# Nanobody mutations against a bacterial VOC domain-containing protein

A loop aspartate, gripped by both CDR1 and CDR3 of the starting nanobody, marks this site on a bacterial VOC domain-containing protein. None of these binders has been made or tested, so all structures and outcomes are predictions.

Target: MPRLIGPDFIGIQVADLDAARTFYTEVVGLTAAPNGPPGAVVFDTKPIPFAVRTPVVDLDAVDILGHGIAIWFGCDDADALHDHLASRDVPIAFPPKDGPFGRYFAFQDPFGYTITAHTVQEKT

Starting nanobody: QVQLVETGGGLVQPGGSLRLSCAASGFTFSNAHMGWARQVPGKGLEWVSYILSGGVKKYQSSVKGRFTISRDNAKSTVYLQMNSLKPEDTAVYYCARPDPGPEGERDIKDFKYWGQGTQVTVSS

Predicted structure:
Amino acid sequence: MPRLIGPDFIGIQVADLDAARTFYTEVVGLTAAPNGPPGAVVFDTKPIPFAVRTPVVDLDAVDILGHGIAIWFGCDDADALHDHLASRDVPIAFPPKDGPFGRYFAFQDPFGYTITAHTVQEKT
Amino acid sequence: QVQLVETGGGLVQPGGSLRLSCAASGFTFSNAHMGWARQVPGKGLEWVSYILSGGVKKYQSSVKGRFTISRDNAKSTVYLQMNSLKPEDTAVYYCARPDPGPEGERDIKDFKYWGQGTQVTVSS
Repeated sequence: MPRLIGPDFIGIQVADLDAARTFYTEVVGLTAAPNGPPGAVVFDTKPIPFAVRTPVVDLDAVDILGHGIAIWFGCDDADALHDHLASRDVPIAFPPKDGPFGRYFAFQDPFGYTITAHTVQEKT
Repeated sequence: QVQLVETGGGLVQPGGSLRLSCAASGFTFSNAHMGWARQVPGKGLEWVSYILSGGVKKYQSSVKGRFTISRDNAKSTVYLQMNSLKPEDTAVYYCARPDPGPEGERDIKDFKYWGQGTQVTVSS
């Protein structure tokens, strides 16, 4: 029986690849992969790759980019990452709080995507 | 000490133009979202335009096509070019550094910092 295996790649569309590369590497701390398709920057993220790419849709057609979709990144320490981003005046959507998937908060990237970060913890 | 200082207001005839400037200090301007709000006589405070740290620009429908927001990160300054001015554009204009809401929404009630305002009067 044909079936999906699982989510295996996440991409978001951004108007300025260089600004996105700078933000996601220098501010957020991701590592860019050395190679990727034309018009994209792929990051070495786990468990699946994350990428930014040039738009193929009109990003100005909607008020809130990514509405209805939650993108969660794991991190070692959500409170420390929050403090790091806040000290650099990155817009914070909400501060760290406890949840069923660990300590988490959200920030907004330079293009208006809301990104959730949570402390990675073991599960049984 | 976050400071936002607006300049460039004044009296102008209908159809005229003005350019507002907002000098910012005390924070990492290049990482912050910036915007303009206005207090129209007899109405509440309303958002006019936003510019995200990545250069994405948004406009209230009543000013779209007539107003242009821009930023100069090297000078820590945000601008509002106002063309084809109408009497209904008469207001006190405020520079602001808003944060997004939890769902990425833009809400004037979530002002973190704003300036003293500059008067724009459009009259014959």

Numbering is sequential along each chain, not by an antibody scheme. That aspartate, the target's Asp89, meets binder Thr28 and Arg97, while CDR2 lies against target Pro110 and Phe111. All mutations are in the binder.

## A32H + G54W

Ala32 grazes target Asp89, and Gly54 hydrogen-bonds to target Pro110, backbone to backbone. What happens when both become aromatic?

The variant ranks far lower than the start, with no reliable binding pose. Tryptophan may disrupt the close backbone approach, though His32 could also contribute.

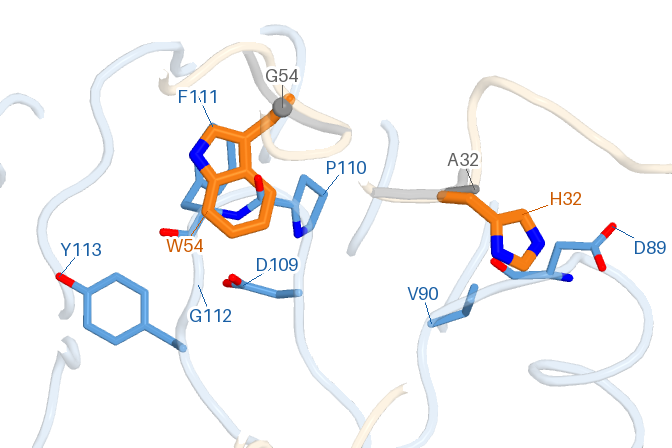
G54W + A32H overlaid on the earlier pose near target Asp89, Pro110 and Phe111, with old side chains gray, new ones orange and target residues blue. Only one of the repeated predictions is pictured each time, with dashes for its possible hydrogen bonds; the description keeps to bonds found in a majority of the models.

## H33W + K58R

His33 rests on target Pro91 and hydrogen-bonds to Gln108; Lys58 engages target Asp60 and the Val62 backbone. How do larger replacements fare?

They rank lower, and the nanobody's placement is uncertain. Arginine keeps the charge, but either side chain may upset the hydrogen-bond geometry.

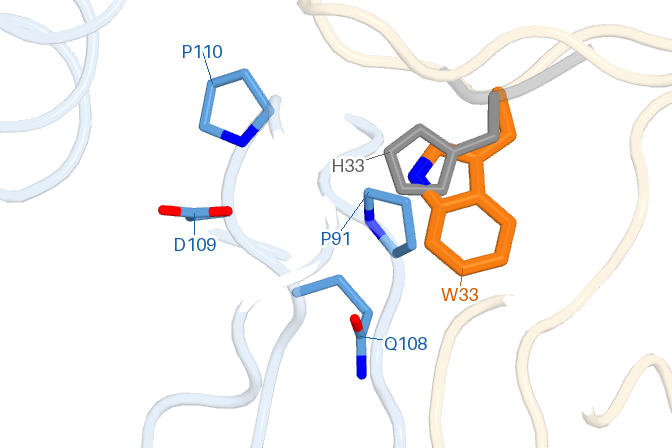
H33W beside target Pro91, Gln108 and Pro110.

## G55I + E103Y

Gly55 brushes target Pro110, while Glu103 skims target Ile64 and Thr114. What do isoleucine and tyrosine do here?

This pair ranks far lower, without a credible pose. Such faint original contacts do not explain the drop.

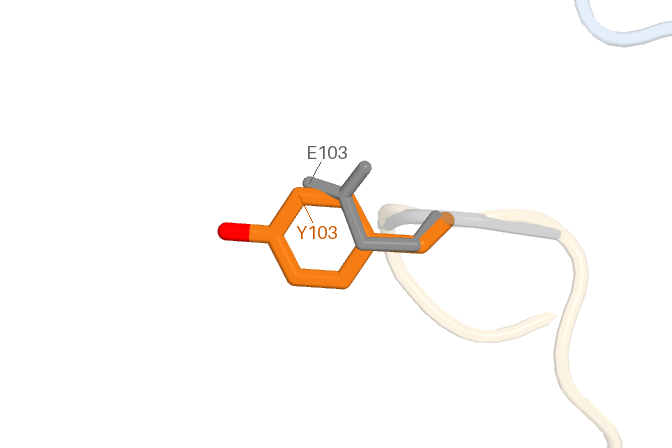
E103Y, with no target residue close enough to draw.

## H33F + I108G

Phenylalanine replaces His33 against target Pro91 and Gln108, and glycine replaces binder Ile108, which has no lasting target contact. Where does this rank?

It ranks far lower, and no clear complex emerges. Phenylalanine cannot make histidine's hydrogen bond, and glycine may loosen CDR3.

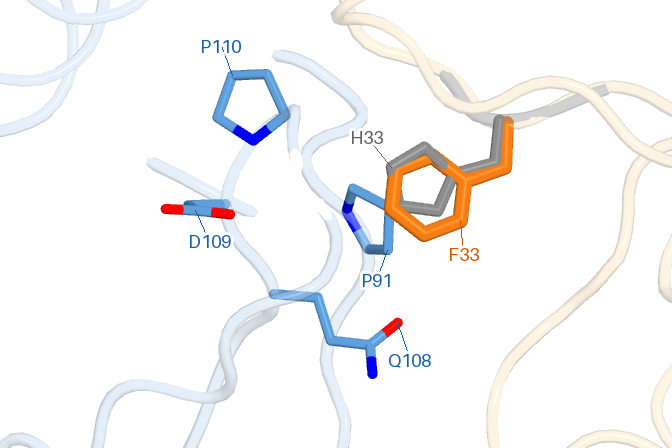
H33F near target Pro91 and Gln108.

## F27Y + P102I

Phe27 lightly touches target Asp89, as Pro102 does target Ala93, Phe94 and Thr114. What follows from adding a hydroxyl and replacing the proline?

The variant ranks lower. Tyr27 packs against target Asp89, and Ile102 meets target Phe94 while its backbone hydrogen-bonds to Thr114. Binder Arg106 loses its salt bridge to target Asp63. The contacts leave the cause unclear, though losing proline's rigidity may matter.

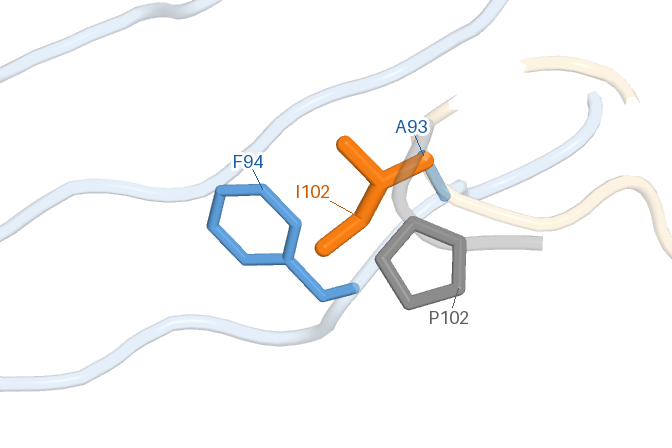
P102I beside target Ala93 and Phe94.

## H33W + D99E

Tryptophan again replaces His33 at target Pro91 and Gln108, while Asp99, which grazes target Pro91 and Ile92, lengthens. How does this compare?

It ranks lower than the start and lacks a dependable pose. The recurring tryptophan suggests crowding at position 33, although it is never tried alone.

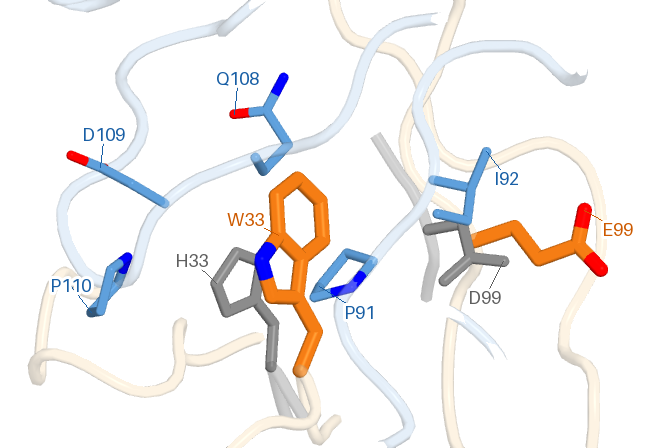
H33W + D99E near target Pro91, Ile92 and Gln108.

## H33V + P98L

Valine replaces His33 at target Pro91 and Gln108, and leucine replaces Pro98, which makes no consistent target contact. What is the effect?

The variant ranks higher and becomes the best design so far. Val33 only brushes Pro91, but binder Thr28 gains packing with target Arg88, and binder Leu52 with target Pro110. Binder Arg106 trades target Asp63 for a hydrogen bond to Gln108. Leu98 still has no steady contact, so any benefit from it probably comes through CDR3's shape.

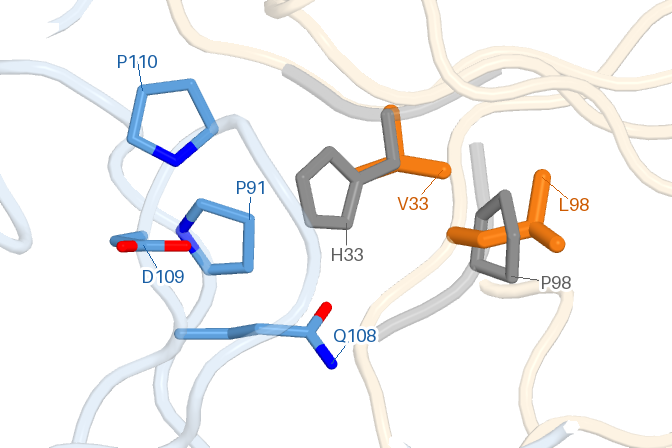
H33V + P98L with target Pro91, Gln108 and Pro110.

## L52M + R106H

Leu52 lies against target Pro110 and Phe111, and Arg106 hydrogen-bonds to target Gln108. How do methionine and histidine compare?

Together they rank higher, and both carry forward. Met52 reaches target Gln108, Phe111 and Gly112, while His106 keeps the hydrogen bond. CDR1 loses some packing against target Arg88 and Val90. Flexible methionine may follow this surface better, but either mutation could be responsible.

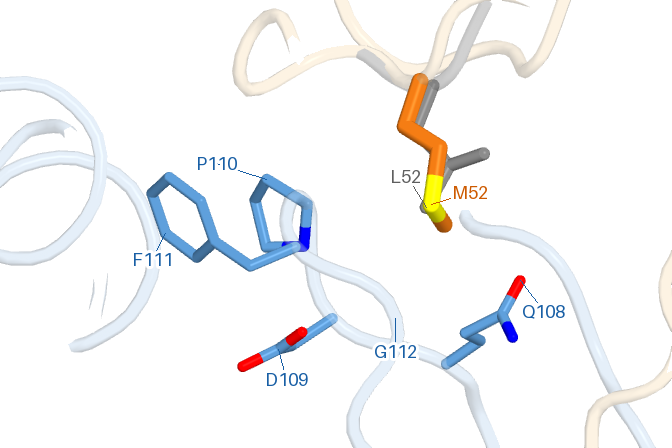
L52M beside target Gln108, Phe111 and Gly112.

## F27N + S53D

Phe27 skims target Asp89, and Ser53 skims target Pro110. What if both become more polar?

The result ranks far lower than the best design so far, with its pose unresolved. Removing the ring may destabilize CDR1, and aspartate may suit the nonpolar proline poorly.

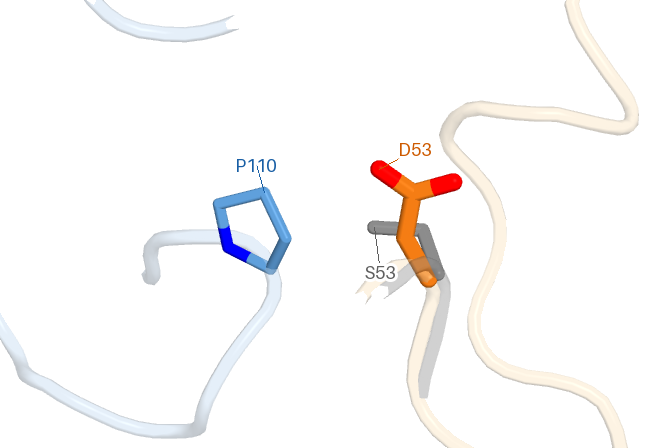
S53D overlaid on the earlier pose beside target Pro110.

## G55W + P100F

Gly55 is just within reach of target Pro110, while Pro100 nestles against target Pro91, Ile92, Ala93 and Gln108. How do aromatic replacements rank?

They rank far lower, leaving no convincing arrangement. Phenylalanine may overfill proline's niche, and position 55 may need glycine's flexibility.

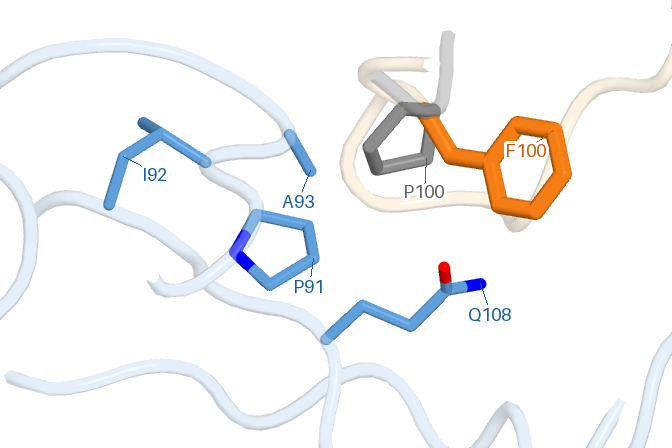
P100F overlaid on the earlier pose near target Pro91, Ile92, Ala93 and Gln108.

## G54D + P100G

Gly54, the backbone partner of target Pro110, gains a charge, and Pro100 loses the ring that covers target Pro91 and its neighbors. What results?

This variant ranks far lower and cannot be placed reliably. Lost CDR3 packing and a strained CDR2 turn are both plausible causes.

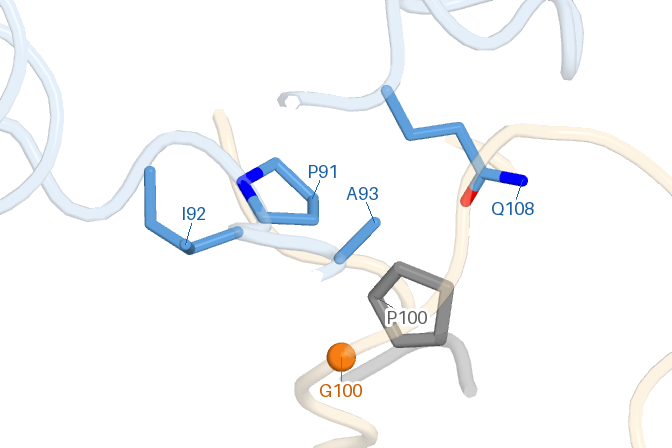
P100G overlaid on the earlier pose by target Pro91, Ile92, Ala93 and Gln108.

## M52R + G101S

Met52 spans target Gln108, Phe111 and Gly112, whereas Gly101 hardly meets target Ala93. What do arginine and serine bring?

With them the design ranks far lower, and its pose is undetermined. A charge probably fits poorly against Phe111, where leucine and methionine both pack, though serine may share the blame.

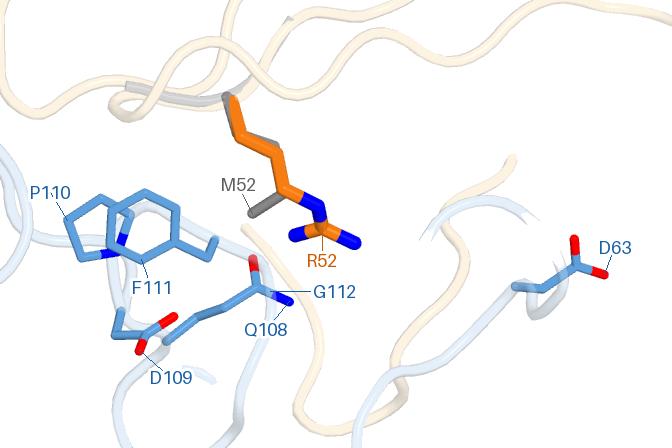
M52R overlaid on the earlier pose near target Asp63, Gln108 and Phe111.

## V33W + M52L

Val33, lightly touching target Pro91 and Gln108, becomes tryptophan, while Met52, against target Phe111 and its neighbors, reverts to leucine. Where does this land?

It ranks far lower, with no trustworthy pose. Leu52 is accommodated in earlier designs, so tryptophan's bulk is the likelier problem.

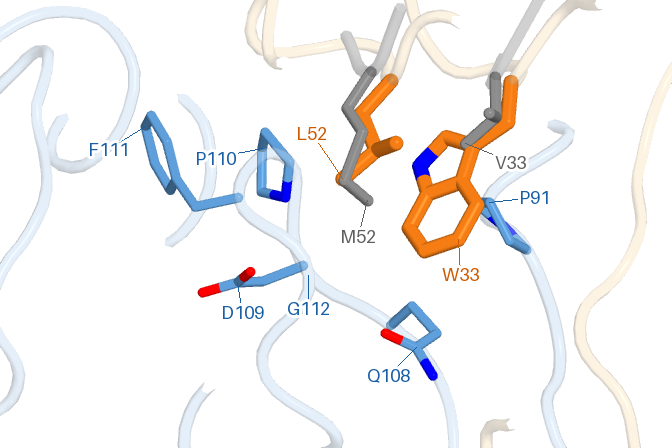
V33W + M52L near target Pro91, Gln108 and Phe111.

## N31K + G54P

Asn31 hydrogen-bonds to the target backbone at Arg88, and Gly54 does so at Pro110. How do lysine and proline fare?

The pair ranks far lower and yields no well-defined complex. Both bonds may suffer, since lysine is longer than asparagine and proline restricts the backbone and lacks an amide hydrogen.

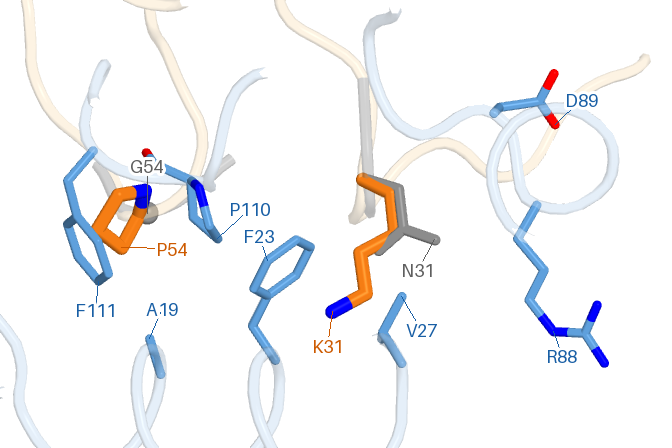
N31K + G54P overlaid on the earlier pose near target Arg88, Asp89 and Pro110.

## V33H + H106L

Val33 grazes target Pro91 and Gln108, while His106 hydrogen-bonds to that same glutamine. What if histidine returns to position 33 and leucine takes 106?

The variant ranks higher, and both mutations are kept. His33 packs against target Pro91 and Pro110 and takes over the Gln108 bond, while Leu106 makes only glancing contact. Histidine seems to combine packing and polarity at a suitable size, though its effect is not isolated.

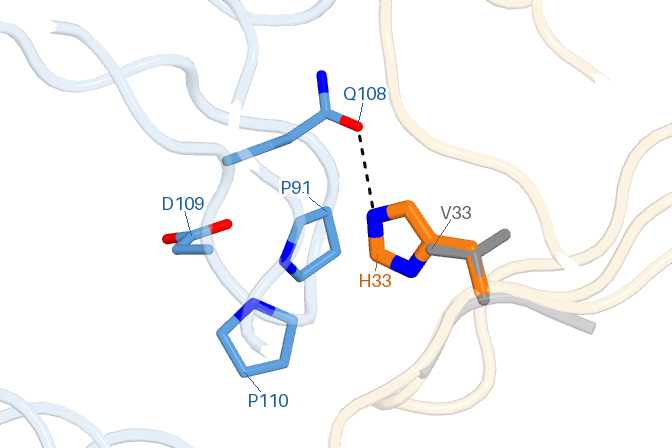
V33H beside target Pro91, Gln108 and Pro110.

## T28E + S53W

Thr28 holds target Asp89 through packing and through backbone and side-chain hydrogen bonds; Ser53 now rests on target Pro110. What do glutamate and tryptophan change?

The design ranks far lower, without a settled pose. Glutamate probably repels Asp89, and tryptophan may crowd Pro110.

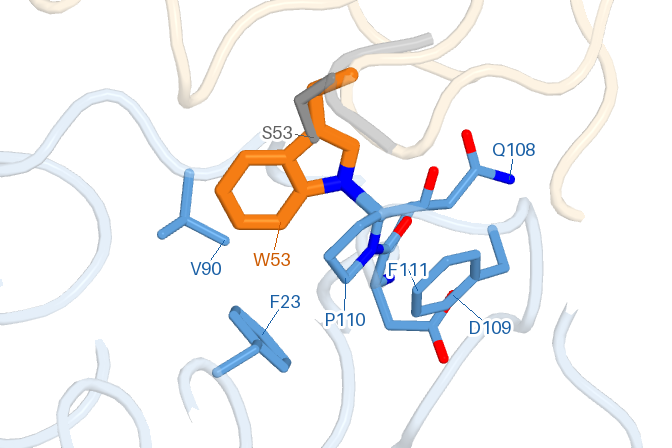
S53W near target Val90, Pro110 and Phe111.

## The resulting design

The best design overall carries L52M + P98L + R106L, with His33 restored. It ranks far higher than the start, and its interface is predicted with moderate confidence.

Final nanobody: QVQLVETGGGLVQPGGSLRLSCAASGFTFSNAHMGWARQVPGKGLEWVSYIMSGGVKKYQSSVKGRFTISRDNAKSTVYLQMNSLKPEDTAVYYCARLDPGPEGELDIKDFKYWGQGTQVTVSS

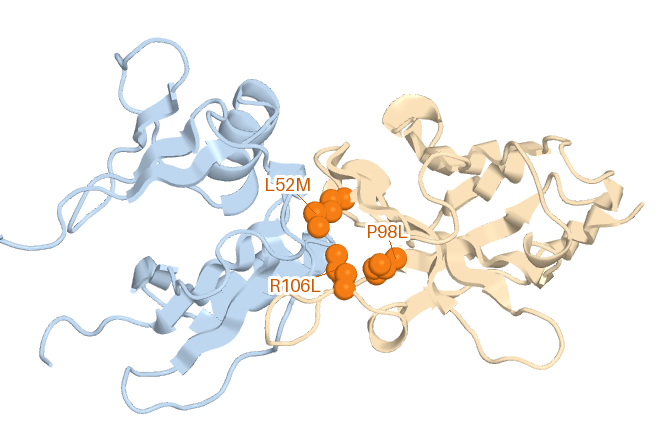
The final complex, with the target pale blue, the binder pale orange and side chains that differ from the start as orange spheres.

## What this target wants

The predictions favor polar partners for the target's Arg88 and Asp89: binder Asn31 for the arginine's backbone, and Thr28's hydroxyl and Arg97's positive charge for the aspartate. Around target Pro91 and Gln108, they favor the compact rings of His33 and Pro100. Along target Pro110 and Phe111, they favor nonpolar Met52 and Val56, small Ser53, and Gly54 for the backbone bond, with Lys58 reaching the target's Val62 backbone. Binder Leu98 and Leu106 accompany gains despite little direct contact.

Because the mutations come in pairs, individual causes remain inferences. The predictions nevertheless argue against tryptophan or phenylalanine at binder position 33, charges at 28, 31, 52 or 53, bulk at 53, and replacing Gly54, Gly55 or Pro100.